User: What chemical problem does this site on the STAS/SEC14 domain-containing protein from Aureispira sp. pose for a nanobody?

Advisor: It mixes acidic, basic and oily side chains at close quarters, so a binder has to cover hydrophobic surface while accommodating the charges beside it. All structures and binding changes here come from a model's prediction for each variant, not from measurement.

User: The target sequence is MERKTKELLFILHPESIVETKVREGITELTLGELDNVTNAVNEIYDSNDEPKASLVIAPPFYLRKEVIKAYSTNNKMRYIALAIVANSFAARLVSGTLLGVRNRVALLQNKKATPSKVFADKEKAIEWLLLELKKVRK

The starting nanobody is QVQLVESGGGLVQAGGSLRLSCAASGSIDDGLLMGWYRQAPGKQRELVAAISSDGEPYYADSVKGRFTLSRDNAKNTVYLQMNSLKPEDTAVYYCNVLLGSGYWGQGTQVTVSS

Here is the predicted structure of the unmutated complex.
Amino acid sequence: MERKTKELLFILHPESIVETKVREGITELTLGELDNVTNAVNEIYDSNDEPKASLVIAPPFYLRKEVIKAYSTNNKMRYIALAIVANSFAARLVSGTLLGVRNRVALLQNKKATPSKVFADKEKAIEWLLLELKKVRK
Amino acid sequence: QVQLVESGGGLVQAGGSLRLSCAASGSIDDGLLMGWYRQAPGKQRELVAAISSDGEPYYADSVKGRFTLSRDNAKNTVYLQMNSLKPEDTAVYYCNVLLGSGYWGQGTQVTVSS
């Protein structure tokens, strides 16, 4: 099952992992797509009742600070775990900042943050997400 | 594009064993997880077992301790050894890369009689 915005591709896989990646040819993420992203995410998560994990492929380009903030704070916790695959220094820095903001927001709301990790290796990210899904399936 | 072909299914009595094979038509990328899935009639396809390029396995709880997944990179082949088979293991078994393109082969039927 796939959903697209102008900038992002979302894929629900049979493993109950929602993969997010930048569409081909896109060189930046913008604030103008946030509502479209929210709608696409909701359509995927509403497609069935199974618990889902999120795998995000970090974009190969720098994000503006306001974009990082918007994406880290415009999240309803629909996934049971989040893995970000970042294979460059810049992607890791951006991903770490995004997770730090998200975790701080959860703390201020007296909520436990959803398990989240940054990986250099997509294979290891998928393995971790499968284990997290296993914890909530029963 | 790598094509994957499942084989080794059949009819077996409960408590028996089968070995499934997944042969790839070309080299599988080192960064890809290979997995076995099954689909019983009226059910969704589910992940049964997965193996990384370094041979580290994952198993669904329903098969852990009974199924063993192995990978032979020289032959571009993944094997699923299924022991202590139960009637609930009856399904069509498919192999694929995890988070793949959505293409599925014909699979191999496994039928476990009581």
């Amino acid at each position: 099952m796939e959903r697209k915005t102008k900038e992002l591709l979302f894929i629900l896989h049979p493993e109950s992992i929602v993969e997010t990646k930048v569409r081909e040819g896109i060189t930046e993420l913008t604030l103008g797509e946030l509502d479209n992203v929210t709608n696409a995410v909701n359509e995927i998560y509403d497609s069935n009742d199974e618990p889902k994990a999120s795998l995000v492929i970090a974009p190969p380009f720098y994000l503006r600070k306001e974009v990082i903030k918007a994406y880290s704070t415009n999240n309803k916790m629909r996934y049971i775990a989040l893995a970000i695959v970042a294979n460059s220094f810049a992607a890791r820095l951006v991903s770490g900042t995004l997770l730090g903001v998200r975790n701080r927001v959860a703390l201020l709301q007296n909520k436990k943050a959803t398990p989240s990790k940054v990986f250099a290796d997509k294979e290891k990210a998928i393995e971790w997400l499968l284990l997290e899904l296993k914890k909530v399936r029963k | 594009q790598v094509q994957l072909v499942e084989s080794g299914g059949g009819l077996v009595q409960a408590g028996g064993s089968l070995r499934l094979s997944c042969a790839a038509s070309g080299s599988i990328d080192d960064g890809l997880l290979m997995g076995w899935y099954r689909q019983a009639p009226g059910k969704q396809r589910e992940l049964v077992a997965a193996i990384s390029s370094d041979g580290e396995p994952y198993y669904a709880d329903s098969v852990k301790g009974r199924f063993t997944l192995s990978r032979d990179n020289a032959k571009n082949t993944v094997y699923l050894q299924m022991n202590s088979l139960k009637p609930e293991d009856t399904a069509v078994y498919y192999c694929n890369v995890l988070l793949g393109s959505g293409y599925w082969g014909q699979g191999t039927q496994v039928t476990v009689s009581s």

Numbering runs sequentially along each chain, with no antibody scheme. Suppose someone swaps in D54→W on the binder. Is that an upgrade?

Advisor: No, it is a large predicted downgrade. D54, in CDR2, forms a salt bridge with target K124. Tryptophan removes the charge and adds a bulky ring, and either change may be why the model cannot place this variant reliably. The starting design stays the incumbent, the best so far, on which each mutation is made.

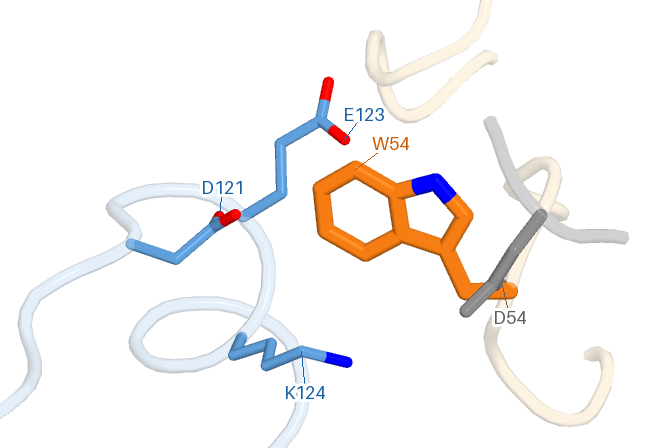
D54→W near target D121, E123 and K124, with the old side chain gray, the new one orange and target residues blue. Only one of the repeated predictions is pictured each time, with dashes for its possible hydrogen bonds; only those that persist from model to model count as bonds in the text.

User: Is predicted binding preserved, improved or reduced following L33→N?

Advisor: Greatly reduced. L33, in CDR1, lies against target E123, I126 and E127, all on one helix. Asparagine, shorter and polar, probably covers the isoleucine and the glutamates' carbon stems poorly, and no dependable binding arrangement emerges.

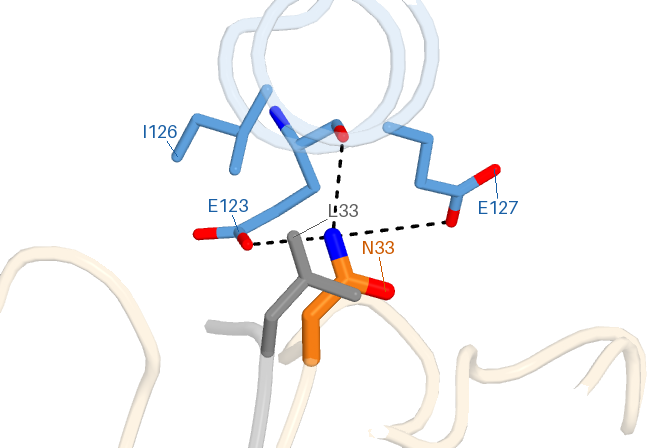
L33→N beside target E123, I126 and E127.

User: Does E56→G weaken or strengthen binding?

Advisor: It weakens predicted binding. E56, in CDR2, pairs with target K124 but also sits near the like-charged E127. Glycine keeps no lasting contact with the target. Losing the pairing, or loosening the backbone, may outweigh any relief from repulsion.

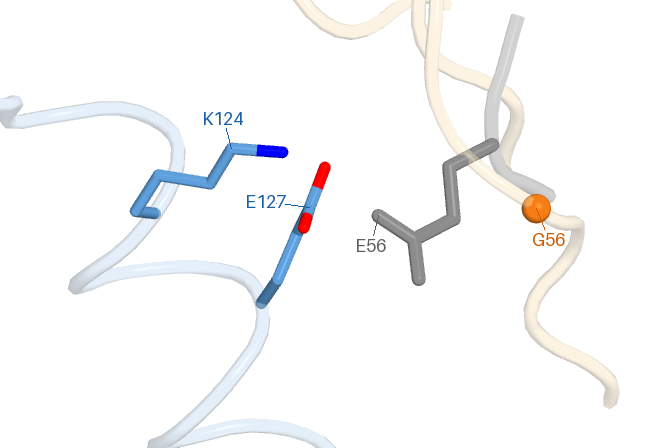
E56→G with target K124 and E127.

User: If we introduce S52→T, should we expect the binder to improve?

Advisor: No, expect a decline. S52, in CDR2, rests against target E123. Threonine keeps the hydroxyl but branches next to the backbone, perhaps awkwardly for this spot, and the docking becomes uncertain.

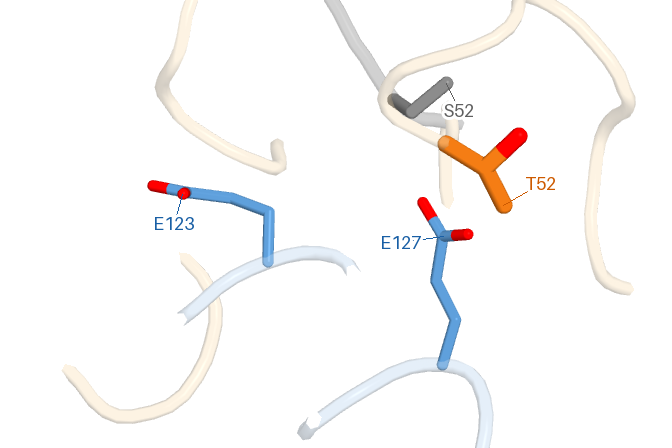
S52→T near target E123 and E127.

User: In the model, does L33→Q tighten or loosen the complex?

Advisor: It loosens it markedly. Leucine's fit against target E123, I126 and E127 gives way to an unresolved interface. Glutamine reaches farther than asparagine and fares poorly too, which points to polarity more than length.

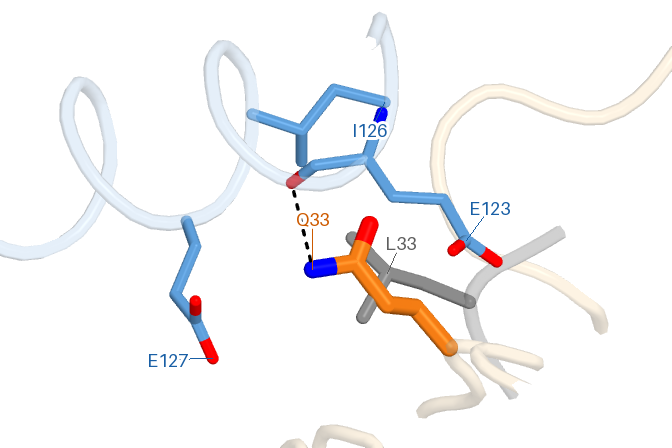
L33→Q beside target E123, I126 and E127.

User: How does L98→M alter the way the binder recognises the target?

Advisor: Predicted recognition worsens sharply. L98, in CDR3, leans on target E15, a loop residue, while the methionine variant has no trustworthy placement. Both side chains are hydrophobic, so leucine's compact, branched shape may matter.

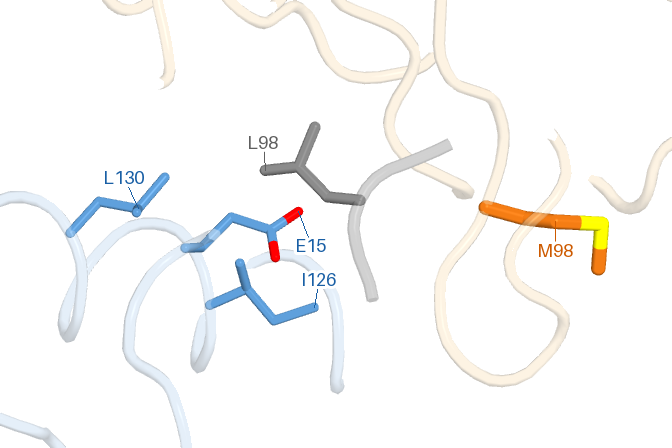
L98→M laid onto the earlier design's pose, with target E15, I126 and L130.

User: Would Y59→Q be an upgrade?

Advisor: No, the prediction is more of a wash. This CDR2 position hydrogen-bonds to target K134 through its backbone, before and after. That likely explains the indifference to the side chain. The incumbent keeps Y59.

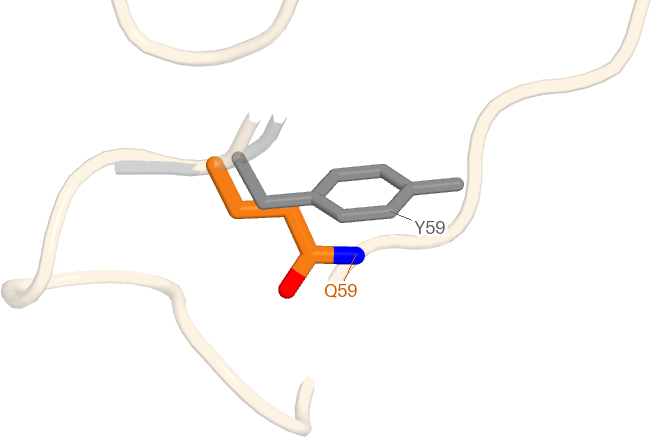
Y59→Q, with no target residue near enough to be drawn.

User: Following L99→T, is binding preserved, improved or reduced?

Advisor: Heavily reduced, by prediction. L99, in CDR3, nestles among target H13, E15, I17, E19 and I126, and its backbone hydrogen-bonds to E15. Threonine is smaller and more polar, so it probably fills this recess badly. The model finds no convincing fit.

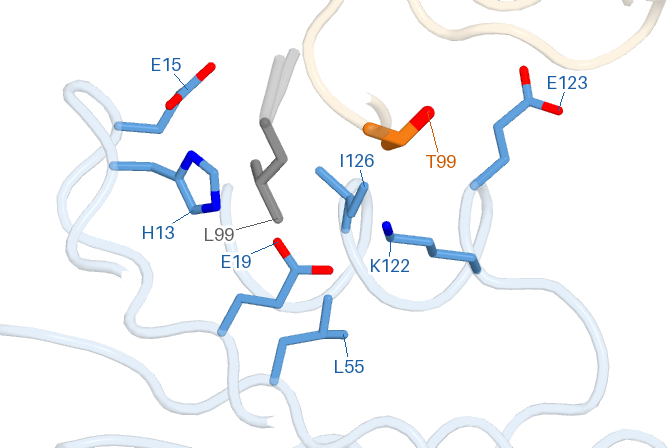
L99→T laid onto the earlier design's pose, among target H13, E15, E19, L55, K122, E123 and I126.

User: Does G100→W weaken or strengthen binding?

Advisor: It is predicted to weaken it. G100, in CDR3, only grazes target H13, and with tryptophan the binder's position is in doubt. So slight a contact explains little, though the loop may need glycine's flexibility or small size.

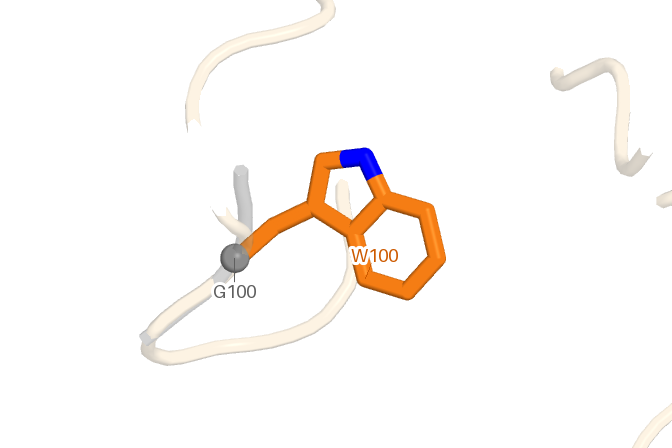
G100→W, with no target residue within drawing range.

User: Should we expect improvement from Y58→M?

Advisor: No, expect a steep decline. Y58, in CDR2, covers target L130 on the helix. Methionine is oily but lacks the broad, rigid ring, a plausible reason why no reliable complex results.

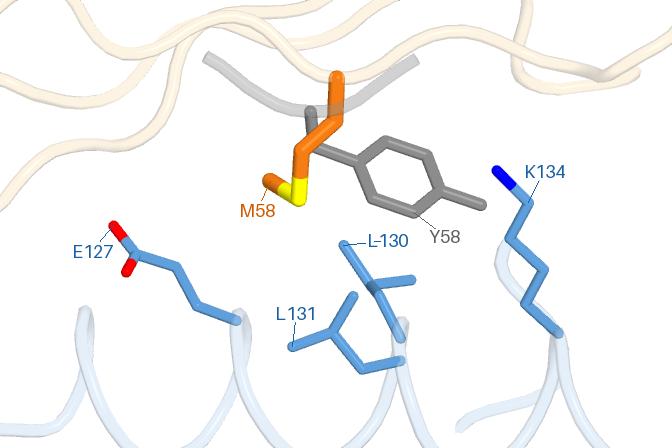
Y58→M near target E127, L130, L131 and K134.

User: Does L98→N tighten or loosen the modelled complex?

Advisor: It loosens it greatly. Leucine lies against target E15, whereas the asparagine variant cannot be docked with any certainty. Taken with methionine, this suggests the position needs both leucine's shape and its hydrophobicity.

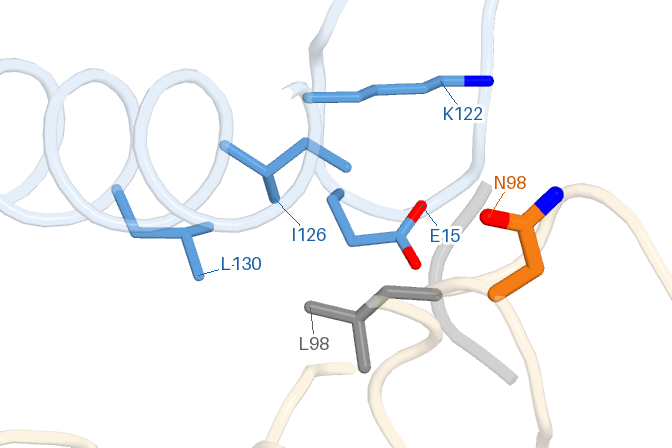
L98→N laid onto the earlier design's pose, with target E15, K122, I126 and L130.

User: What does L33→R do to recognition?

Advisor: Recognition is predicted to be much worse. Arginine might seem to suit target E123 and E127, but leucine also covers I126 between them, and the variant has no settled orientation. Like the two amides, it suggests that this spot needs a nonpolar side chain despite its acidic neighbours.

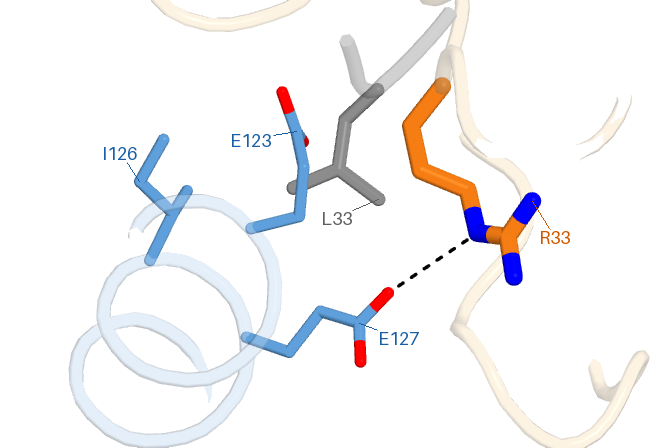
L33→R beside target E123, I126 and E127.

User: Suppose someone swaps in S52→N. Is that an upgrade?

Advisor: Yes, a predicted upgrade. Serine touches only target E123, while asparagine touches both E123 and E127 and hydrogen-bonds to E127. Its amide seems to have a reach that serine and threonine lack. Binder D54 loses its salt bridge to target K124, so that pairing appears dispensable here. This variant becomes the incumbent.

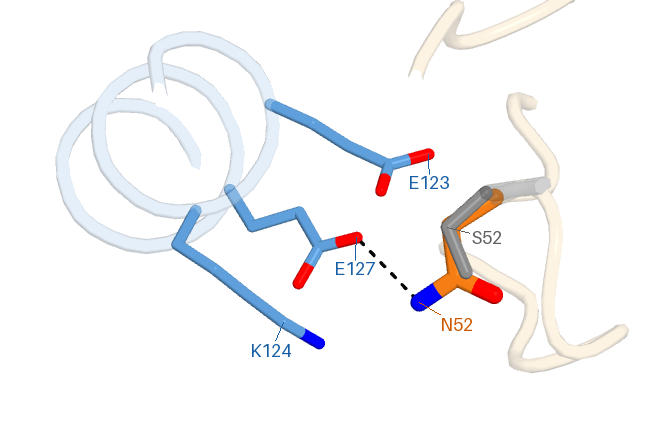
S52→N with target E123, K124 and E127.

User: Is binding preserved, improved or reduced following G31→R?

Advisor: Improved, in the prediction. This CDR1 position merely brushes target E123 both before and after, so the contacts do not explain the gain. Longer-range attraction to the acidic helix is one possibility. The incumbent now carries R31 and N52.

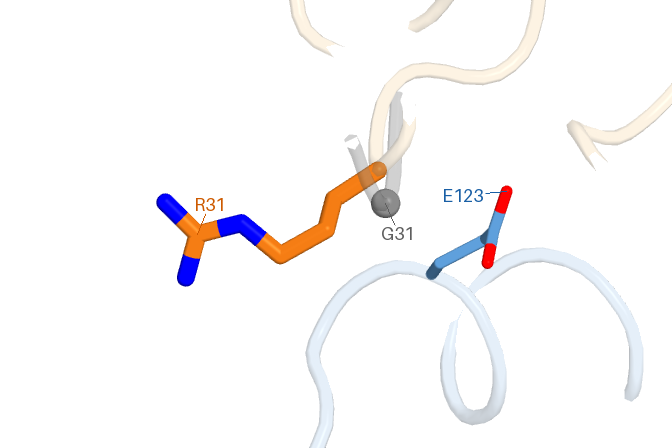
G31→R near target E123.

User: Does N52→Q weaken or strengthen binding?

Advisor: It weakens predicted binding severely. Asparagine's contact with target E123 and hydrogen bond to E127 dwindle to a faint touch on E127. The binder shifts, its Y58 and D61 no longer rest against target K134, and its E56 moves away from E127. One extra methylene apparently puts the amide out of register. N52 stays.

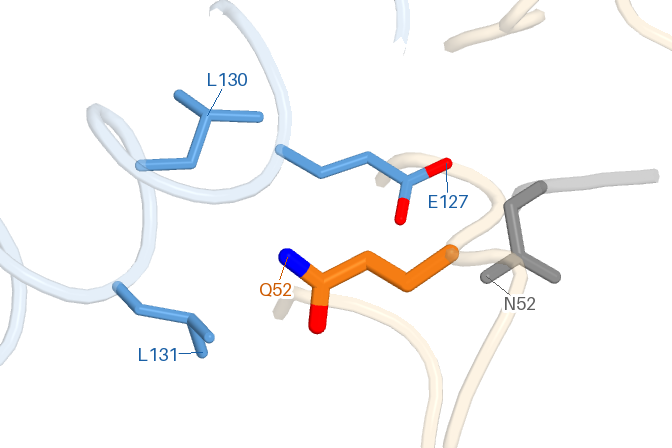
N52→Q with the old binder laid onto the new pose, near target E127, L130 and L131.

User: If we introduce L32→K, should we expect the binder to improve?

Advisor: Yes, improvement is expected. L32, in CDR1, hardly reaches target E123, whereas lysine forms a salt bridge with it. The backbone of binder L33 also gains a hydrogen bond to E123. Positive charge seems useful here, where it leaves L33's hydrophobic contact intact. K32 joins the incumbent.

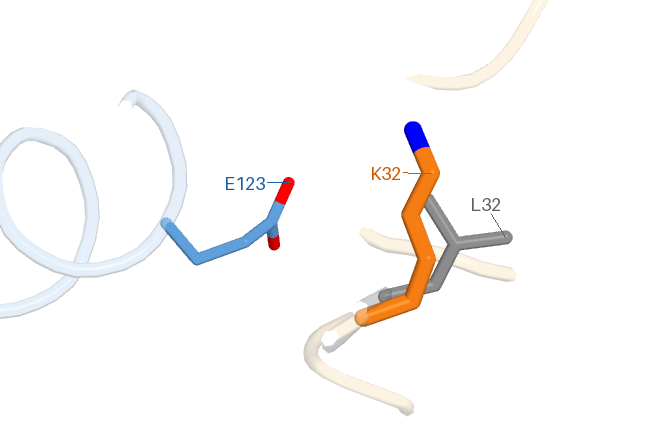
L32→K with target E123.

User: In the model, does L99→Q tighten or loosen the complex?

Advisor: It loosens it substantially. Glutamine keeps the backbone bond to target E15 and the contacts with H13, I17 and I126. It adds a hydrogen bond to E15 and touches L55, but no longer lies against E15 or E19. The new bond probably cannot repay burying a polar group among oily residues, consistent with the threonine result. L99 stays.

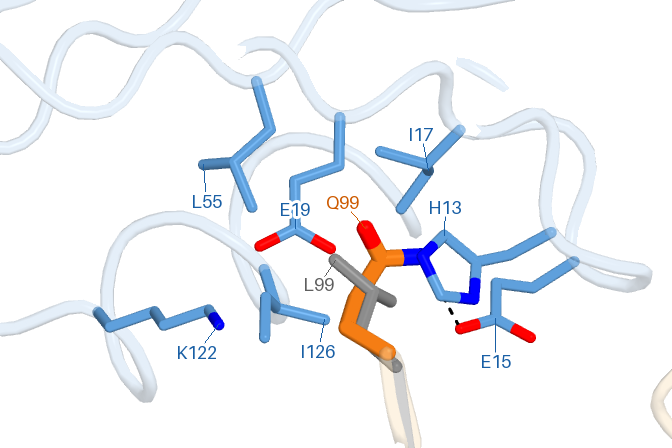
L99→Q among target H13, E15, I17, E19, L55, K122 and I126.

User: Which design comes out best overall?

Advisor: The one combining G31→R, L32→K and S52→N. It is predicted to bind far better than the start, and its interface is modelled with confidence.

Its sequence is QVQLVESGGGLVQAGGSLRLSCAASGSIDDRKLMGWYRQAPGKQRELVAAINSDGEPYYADSVKGRFTLSRDNAKNTVYLQMNSLKPEDTAVYYCNVLLGSGYWGQGTQVTVSS

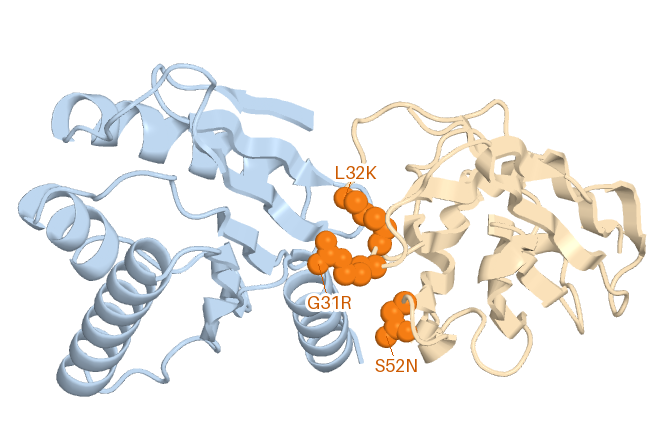
The whole final complex, with the target pale blue, the binder pale orange and side chains that differ from the start as orange spheres.

User: What does this target want from a binder?

Advisor: The predictions favor a hydrophobic centre with well-placed polar partners around it. Binder leucines 33, 98 and 99 converge on target I126, with L99 also filling the recess by H13, E15, I17 and E19. An aromatic ring at binder 58 covers target L130. Framework Y37, L47, D61 and W104 add contacts with target P14, E15, L130 and K134, though no variant tests them.

On the acidic helix, the model favors lysine at binder 32 for target E123, asparagine at 52 for target E127, and arginine at 31 for less clear reasons. Position 59 works through its backbone and tolerates glutamine.

The predictions argue against polar replacements for the three leucines, even where a hydrogen bond or opposite charge looks attractive. They also disfavor tryptophan at 54 or 100, glycine at 56, and seemingly mild shape changes: methionine at 58 or 98, and threonine or glutamine at 52.